The target is the metallopeptidase ImmA.

Target sequence: MITIYTSKGIKHKVQSVIKTHGTNNVYEICDIQKIYILKNDLGQANGLLQHDKATDQYLIHINENLQHQQFVIAHELGHYFLHKRLNTFKVVNCSKVLKDKLEHQASLFASELILTDKMLNEALPYIQGFSKEQIAAYFNVPSFVTDYKLSQIGSFSNRIYSHEISAFG

Starting binder sequence: MKVIKLKDLSKEEKRKLLEKLLKALGDSIDKALKEELEEGIENEDFEEPYKKLIEEAYKKRGEKLEGIDVYGFSKE

Computed backbone of the complex, before any changes:
Amino acid sequence: MITIYTSKGIKHKVQSVIKTHGTNNVYEICDIQKIYILKNDLGQANGLLQHDKATDQYLIHINENLQHQQFVIAHELGHYFLHKRLNTFKVVNCSKVLKDKLEHQASLFASELILTDKMLNEALPYIQGFSKEQIAAYFNVPSFVTDYKLSQIGSFSNRIYSHEISAFG
Amino acid sequence: MKVIKLKDLSKEEKRKLLEKLLKALGDSIDKALKEELEEGIENEDFEEPYKKLIEEAYKKRGEKLEGIDVYGFSKE
């Protein structure tokens, strides 16, 4: 059985993961979960989550040339926390639509893990008037993470207010 | 230590890694690449064929792969 998470459900799952582990640091979470991270040049691939069923061990392969390696690790953790119980590693003949949904869920998981509501709220005084690109740089995250997270906190109304007051500085 | 560079794996660790990857990827991987990987372990030239293997898994993501989730940006 394959469970499709909503974005709200994914946020709640991430908050639970952070609470259980006491951190949102992907390397610390992997350490706690006994997931190894293997780095190398992967060419055009960003990363892979590998499960060895015989030992029940997980390995994340990460392209060492990426700017946002922590996001990619968080994306793989999304598959680990959201999809492993769905027996996703044995999903054969999976439709393209379903595959795209699982990838999207993992990216939402990564976005919530890397840029938490707490981080964003605490930064609000410092990012007034920043463009989306400047906010992404401030947090060191991909721009689409910023787009996603900002869309949640009062929609474009909060962003509009920040833009309107950008004349401050 | 949970973060490892590929080049720091021993030959035995590379063999175990390759065995697990081939098991997960099944028969979808070119026989010539499998031989290049095995030869690369013995000749300490594993990084290039490993990259090719991961790129092939990336291209075939979601087809017949079991135990491997491949994520990615668009092709180059």

All structures and changes in binding described here are computed predictions, not measurements.

## Variant 1: E47->W

Binder E47, in helix 3, only grazes target N40. With E47->W, predicted binding is far weaker than that of the starting design, which remains the working design. No reliable bound arrangement emerges, perhaps because the bulky indole does not fit at the edge of the interface.

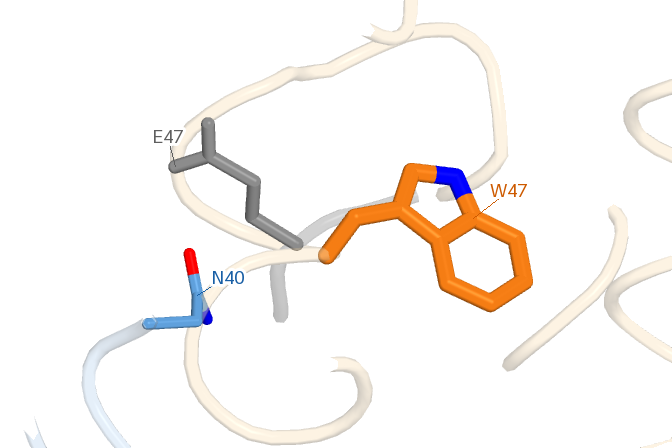
E47->W, with the old side chain in gray, the new one in orange and target N40 in blue. Throughout, dashed lines are the polar contacts of just the one model drawn; some don't hold up in repeat predictions, and the text doesn't count them.

## Variant 2: I54->P, F73->I

Binder I54, in helix 3, rests on target L42; binder F73, in strand 2, has no stable partner. These mutations are predicted to leave the binder holding the target much less tightly, and both are discarded. The complex cannot be modelled with confidence. Proline may disrupt the helix, although its effect is not isolated.

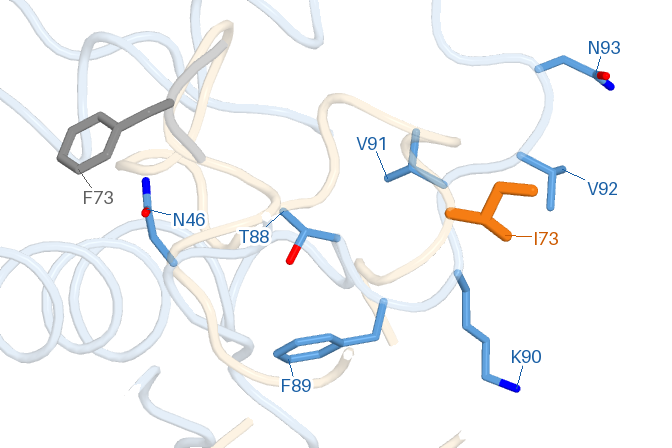
F73->I, with target N46 and T88 through N93.

## Variant 3: I68->W

Binder I68, in strand 2, makes no lasting target contact. The prediction classifies I68->W as affinity-reducing, so isoleucine stays. Tryptophan merely brushes target N46, and the binder repositions. Contacts appear elsewhere, leaving the loss without a clear explanation.

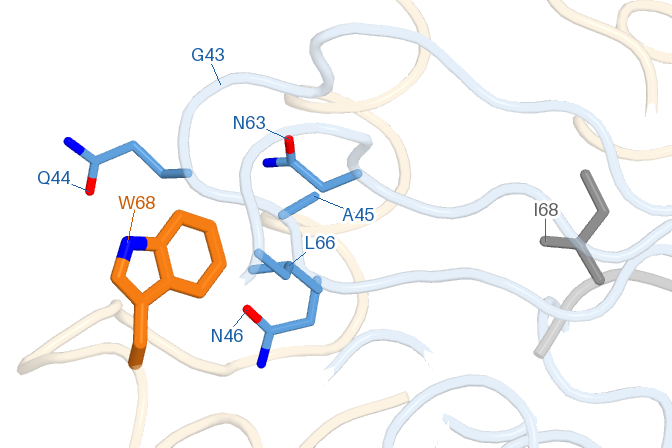
I68->W, with target G43 through N46.

## Variant 4: L17->E, E47->F

Binder L17, in helix 1, lies against target L38, while binder E47 skims target N40. In this variant, the modelled interaction is greatly weakened, and neither mutation is kept. No dependable pose is found. A charge beside leucine could be costly, and the aromatic residue at binder position 47 echoes variant 1.

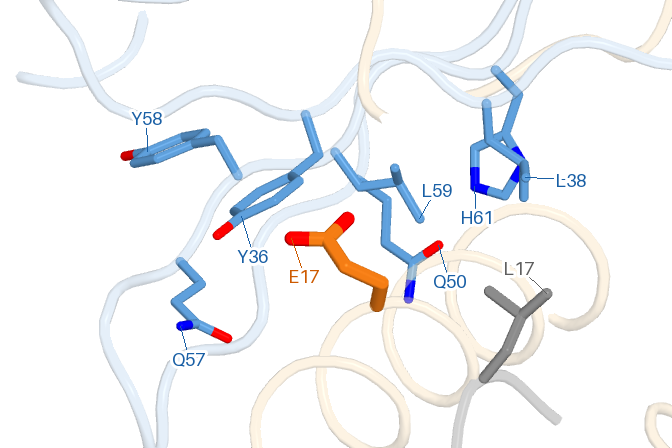
L17->E, with target Y36, L38, Q50, L59 and H61.

## Variant 5: K5->D, E55->K

Binder K5, in strand 1, lightly contacts target L38, K39 and E64. Binder E55, in helix 3, meets target G43 and hydrogen-bonds to the target Q44 backbone. The variant is predicted to bind less avidly than the working design and is dropped. The aspartate contacts target K39 but approaches the like-charged target E64, and the lysine finds no partner. Repulsion or the lost hydrogen bond could be responsible.

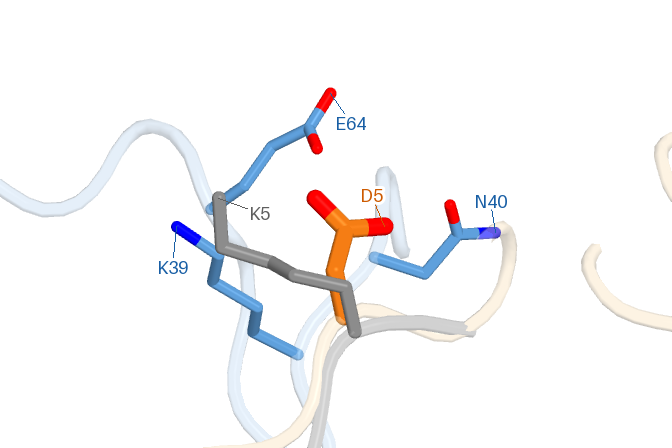
K5->D, with target K39, N40 and E64.

## Variant 6: R61->S, G67->Y

Of these binder loop residues, R61 grazes target K99 and G67 has no persistent contact. The predicted outcome is no real change in binding, and the working design stands. Serine still grazes target K99 and tyrosine remains unengaged. The pose moves, with gains and losses elsewhere that may cancel.

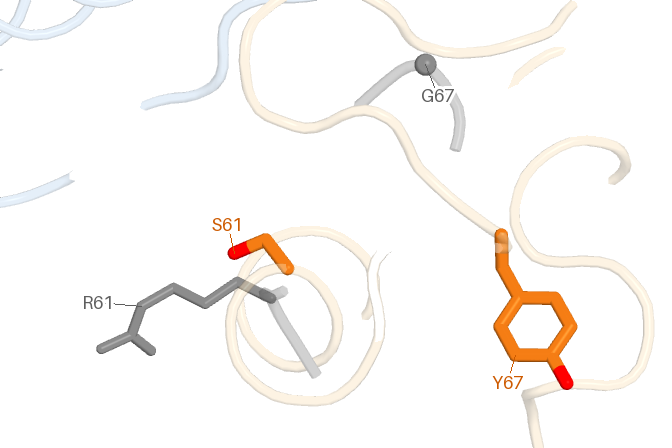
G67->Y and R61->S, with no target residue near enough to draw.

## Variant 7: I54->M

Binder I54 contacts target L42 from helix 3. With I54->M, predicted binding is stronger, and this becomes the working design. In a shifted pose, methionine retains target L42 and also reaches target L48 and H61. Its longer, flexible side chain probably fills this largely nonpolar patch better.

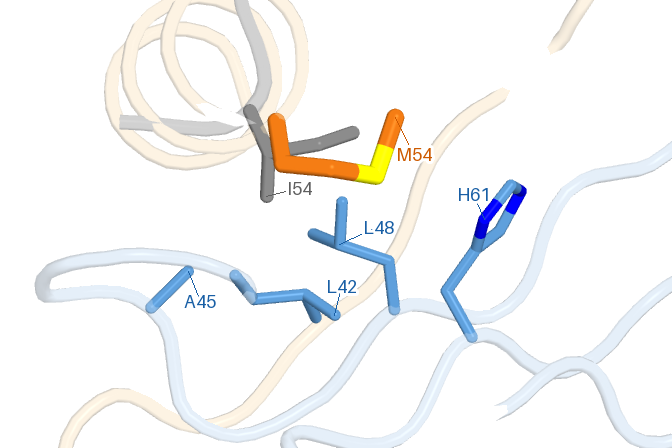
I54->M, with target L42, A45, L48 and H61.

## Variant 8: Y50->F, K51->F

In helix 3, binder Y50 sits against target L38, N40, L42 and H61, hydrogen-bonding to the last. Binder K51 contacts target L42 and G43. The pair is expected to leave the binder attached far less tightly and is rejected. No trustworthy complex results. Losing the tyrosine hydroxyl may matter, as may replacing a flexible lysine with a rigid ring.

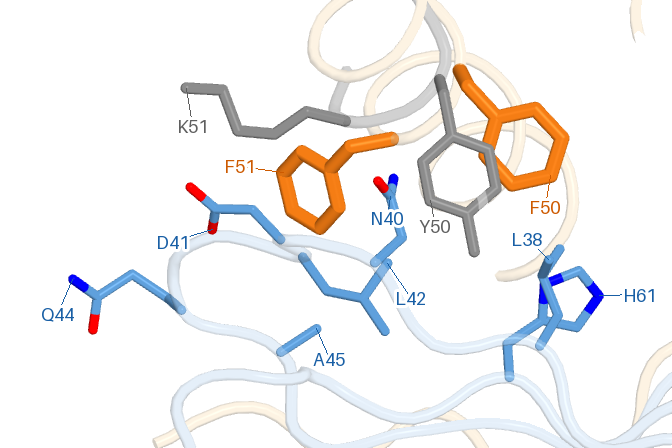
Y50->F and K51->F, with target L38, N40, D41, L42 and H61.

## Variant 9: Y71->W

Binder Y71, in strand 2, pairs with the backbone of target L49 and leans on target L49 and H79. The prediction classifies Y71->W as affinity-neutral, and the working design is unchanged. Tryptophan holds no steady contact here. A new salt bridge between binder E63 and target K99 may compensate.

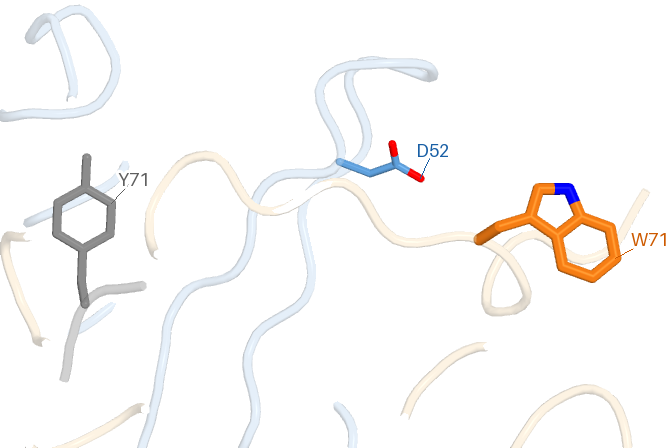
Y71->W, with target D52.

## Variant 10: L17->H, Y71->Q

Binder L17 now only brushes target L38, Q50, L59 and H61, while binder Y71 engages target L49 and H79. In this variant, the computed interaction is weakened, so both mutations are set aside. Histidine skims target L38 and L59, and glutamine loses the tyrosine's contacts. Either polar replacement may give up useful hydrophobic surface.

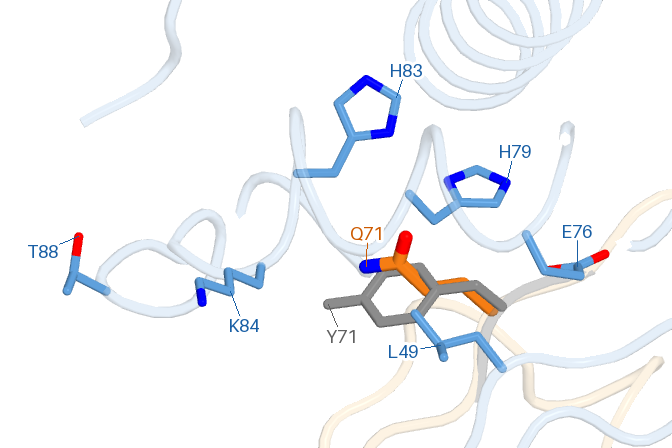
Y71->Q, with target L49, E76, H79 and H83.

## Variant 11: L6->F, Y71->W

Binder loop residue L6 rests on target L38 and N40 and shares a backbone hydrogen bond with target K39. Binder Y71 contacts target L49 and H79. The variant is predicted to bind more avidly, and both mutations enter the working design. Phenylalanine preserves the leucine's contacts. Tryptophan keeps the tyrosine's and adds target H83, N87, T88 and L102. Since Y71->W alone is computed to be neutral, the gain appears to need L6->F, by itself or in combination.

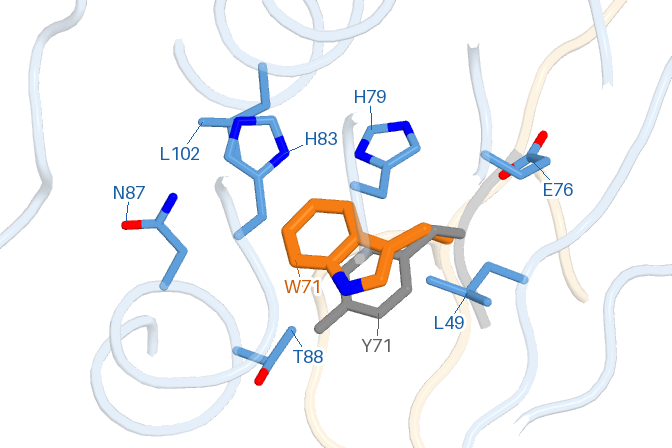
Y71->W, with target L49, H79, H83, N87, T88 and L102.

## Variant 12: E47->D, Y58->W

In helix 3, binder E47 now hydrogen-bonds to target N40, and binder Y58 just reaches target L48. The computed outcome is essentially unchanged binding, and neither mutation is adopted. The shorter aspartate loses the hydrogen bond, while tryptophan remains marginal at target L48, suggesting that this bond contributes little.

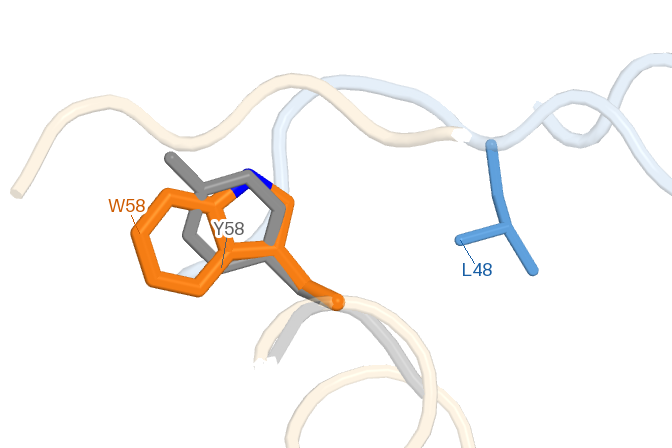
Y58->W, with target L48.

## Variant 13: E47->K, W71->Y

Binder E47 bonds to target N40, and binder W71 spreads over a target patch including L49, H79 and L102. Predicted binding is on par with that of the working design, which is retained. Lysine grazes target D41; tyrosine keeps only target L49 and H79, while nearby binder F73 changes partners. The tryptophan's broader contacts therefore seem dispensable.

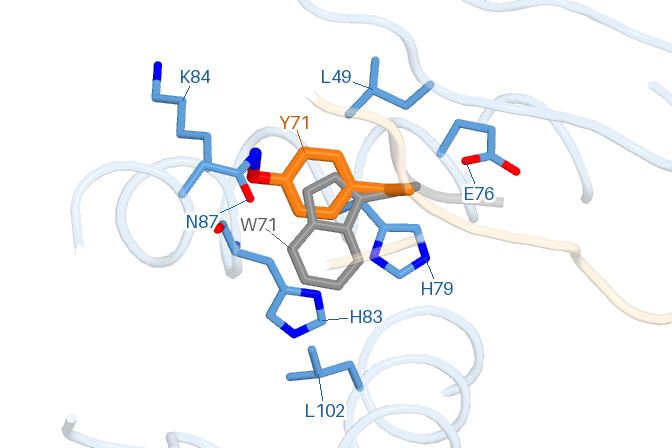
W71->Y, with target L49, H79, H83, N87 and L102.

## Variant 14: Y58->L, I68->L

Binder Y58 has only a glancing contact with target L48, and binder I68 now lies on target Q50. The two leucines are expected to leave the binder gripping the target more tightly, and both are carried forward. Binder L58 settles against target A45 and L48, while binder L68 spans target Q50 and D52. Leucine may fit the small nonpolar patch better than tyrosine, but either mutation could supply the gain.

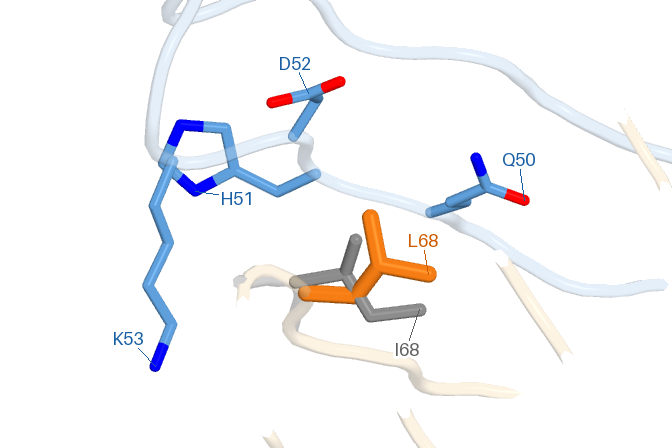
I68->L, with target Q50 through K53.

## Variant 15: K2->M, L65->Q

In the binder's loops, K2 rests on target Y36 and pairs with the target I37 backbone, while L65 makes a backbone hydrogen bond to target K53. The pair is predicted to be affinity-reducing and is not kept. Methionine preserves the lysine's contacts, but glutamine disengages, and binder G67 also loses its backbone bond to target K53. The leucine may help hold this loop in place.

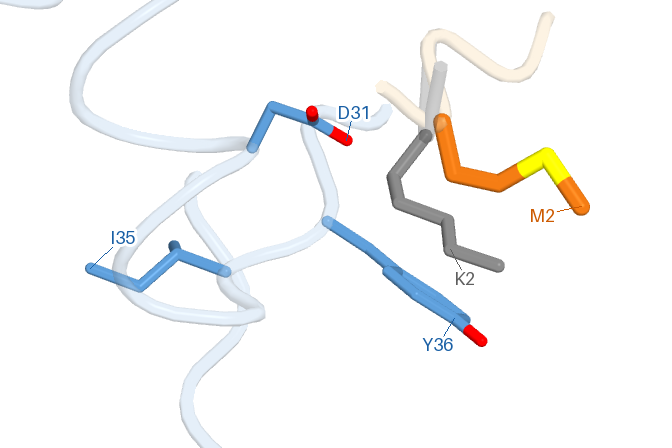
K2->M, with target D31, I35 and Y36.

## Variant 16: F6->Y, L17->K

Binder F6 contacts target L38, K39 and N40, and binder L17 also rests on target L38. In this variant, the predicted interaction is weakened, and the working design stays. Both new residues keep those partners, although binder Y50 loses target L38 and binder E47 loses its bond to target N40. Added polarity around the target leucine is a plausible cause.

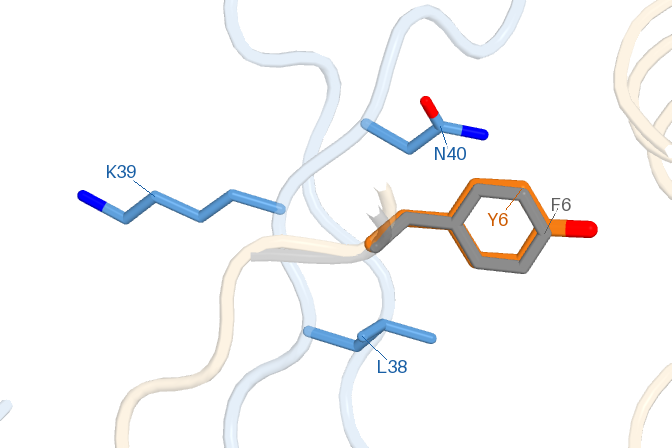
F6->Y, with target L38, K39 and N40.

## Variant 17: I4->L, D69->E

Binder I4, in strand 1, contacts target Y36 and L38 and pairs with the target backbone at I37 and K39. Binder D69, in strand 2, pairs with target H51 and forms a salt bridge with target K53. The variant is expected to bind about as well as the working design and is not adopted. The new side chains lose target L38 and K53, but their backbone bonds persist and may matter more.

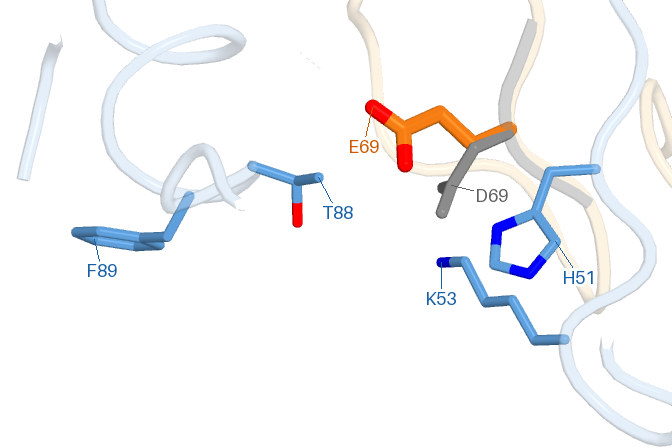
D69->E, with target H51, K53, T88 and F89.

## Variant 18: D69->W, G72->Y

In strand 2, binder D69 engages target H51 and K53, and binder G72 lightly touches target G47, L48, E76, H79 and E103. The predicted outcome is a loss of binding, and both mutations are discarded. In an altered pose, tryptophan meets target L49 and E103, and tyrosine meets target V91 and V92. The added bulk probably displaces the strand from its pairing with target H51.

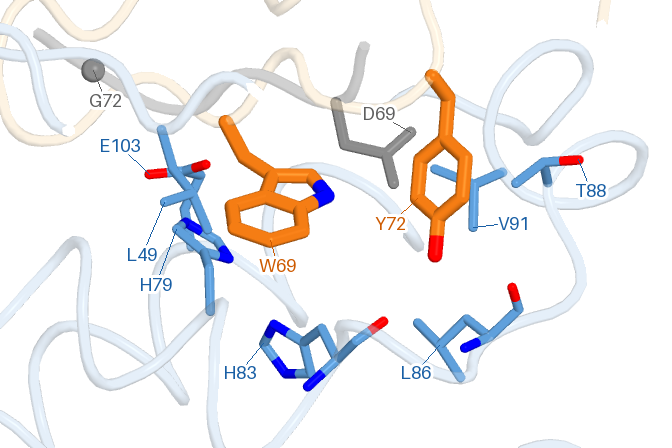
D69->W and G72->Y, with target L49, H79, V91 and E103.

## Final design

The best design overall is variant 14, carrying L6->F, I54->M, Y58->L, I68->L and Y71->W. It is predicted to bind far better than the starting design, and its interface is modelled with confidence.

Final binder sequence: MKVIKFKDLSKEEKRKLLEKLLKALGDSIDKALKEELEEGIENEDFEEPYKKLMEEALKKRGEKLEGLDVWGFSKE

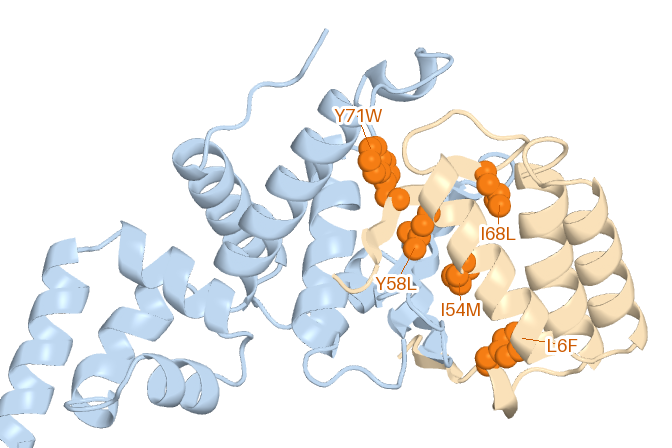
The final complex, with the target in pale blue, the binder in pale orange and side chains that differ from the start as orange spheres.

## What the target wants from a binder

The predictions favor two stretches of backbone pairing: binder residues 2 to 6 with target I37 and K39, and binder residues 67 to 75 along target Q44 to K53. Between them, binder helix 3 covers target L42, A45, L48 and H61. Methionine at binder position 54 is the only gain traced to a single mutation; alongside it, the favored binder has the hydrogen-bonding Y50 and the aliphatic L58.

Around target L38, the predictions favor nonpolar binder residues, F6 and L17. Elsewhere in the binder, they support leucine at 65 and 68 and either tyrosine or tryptophan at 71, while position 47 appears to accept either charge.

They disfavor aromatic residues at binder position 47 and, in the starting design, tryptophan at 68. On evidence from paired mutations only, they also argue against proline in helix 3, phenylalanines at 50 and 51, polar residues at 17 or 65, charge reversals at 5 and 55, and large rings at 69 and 72.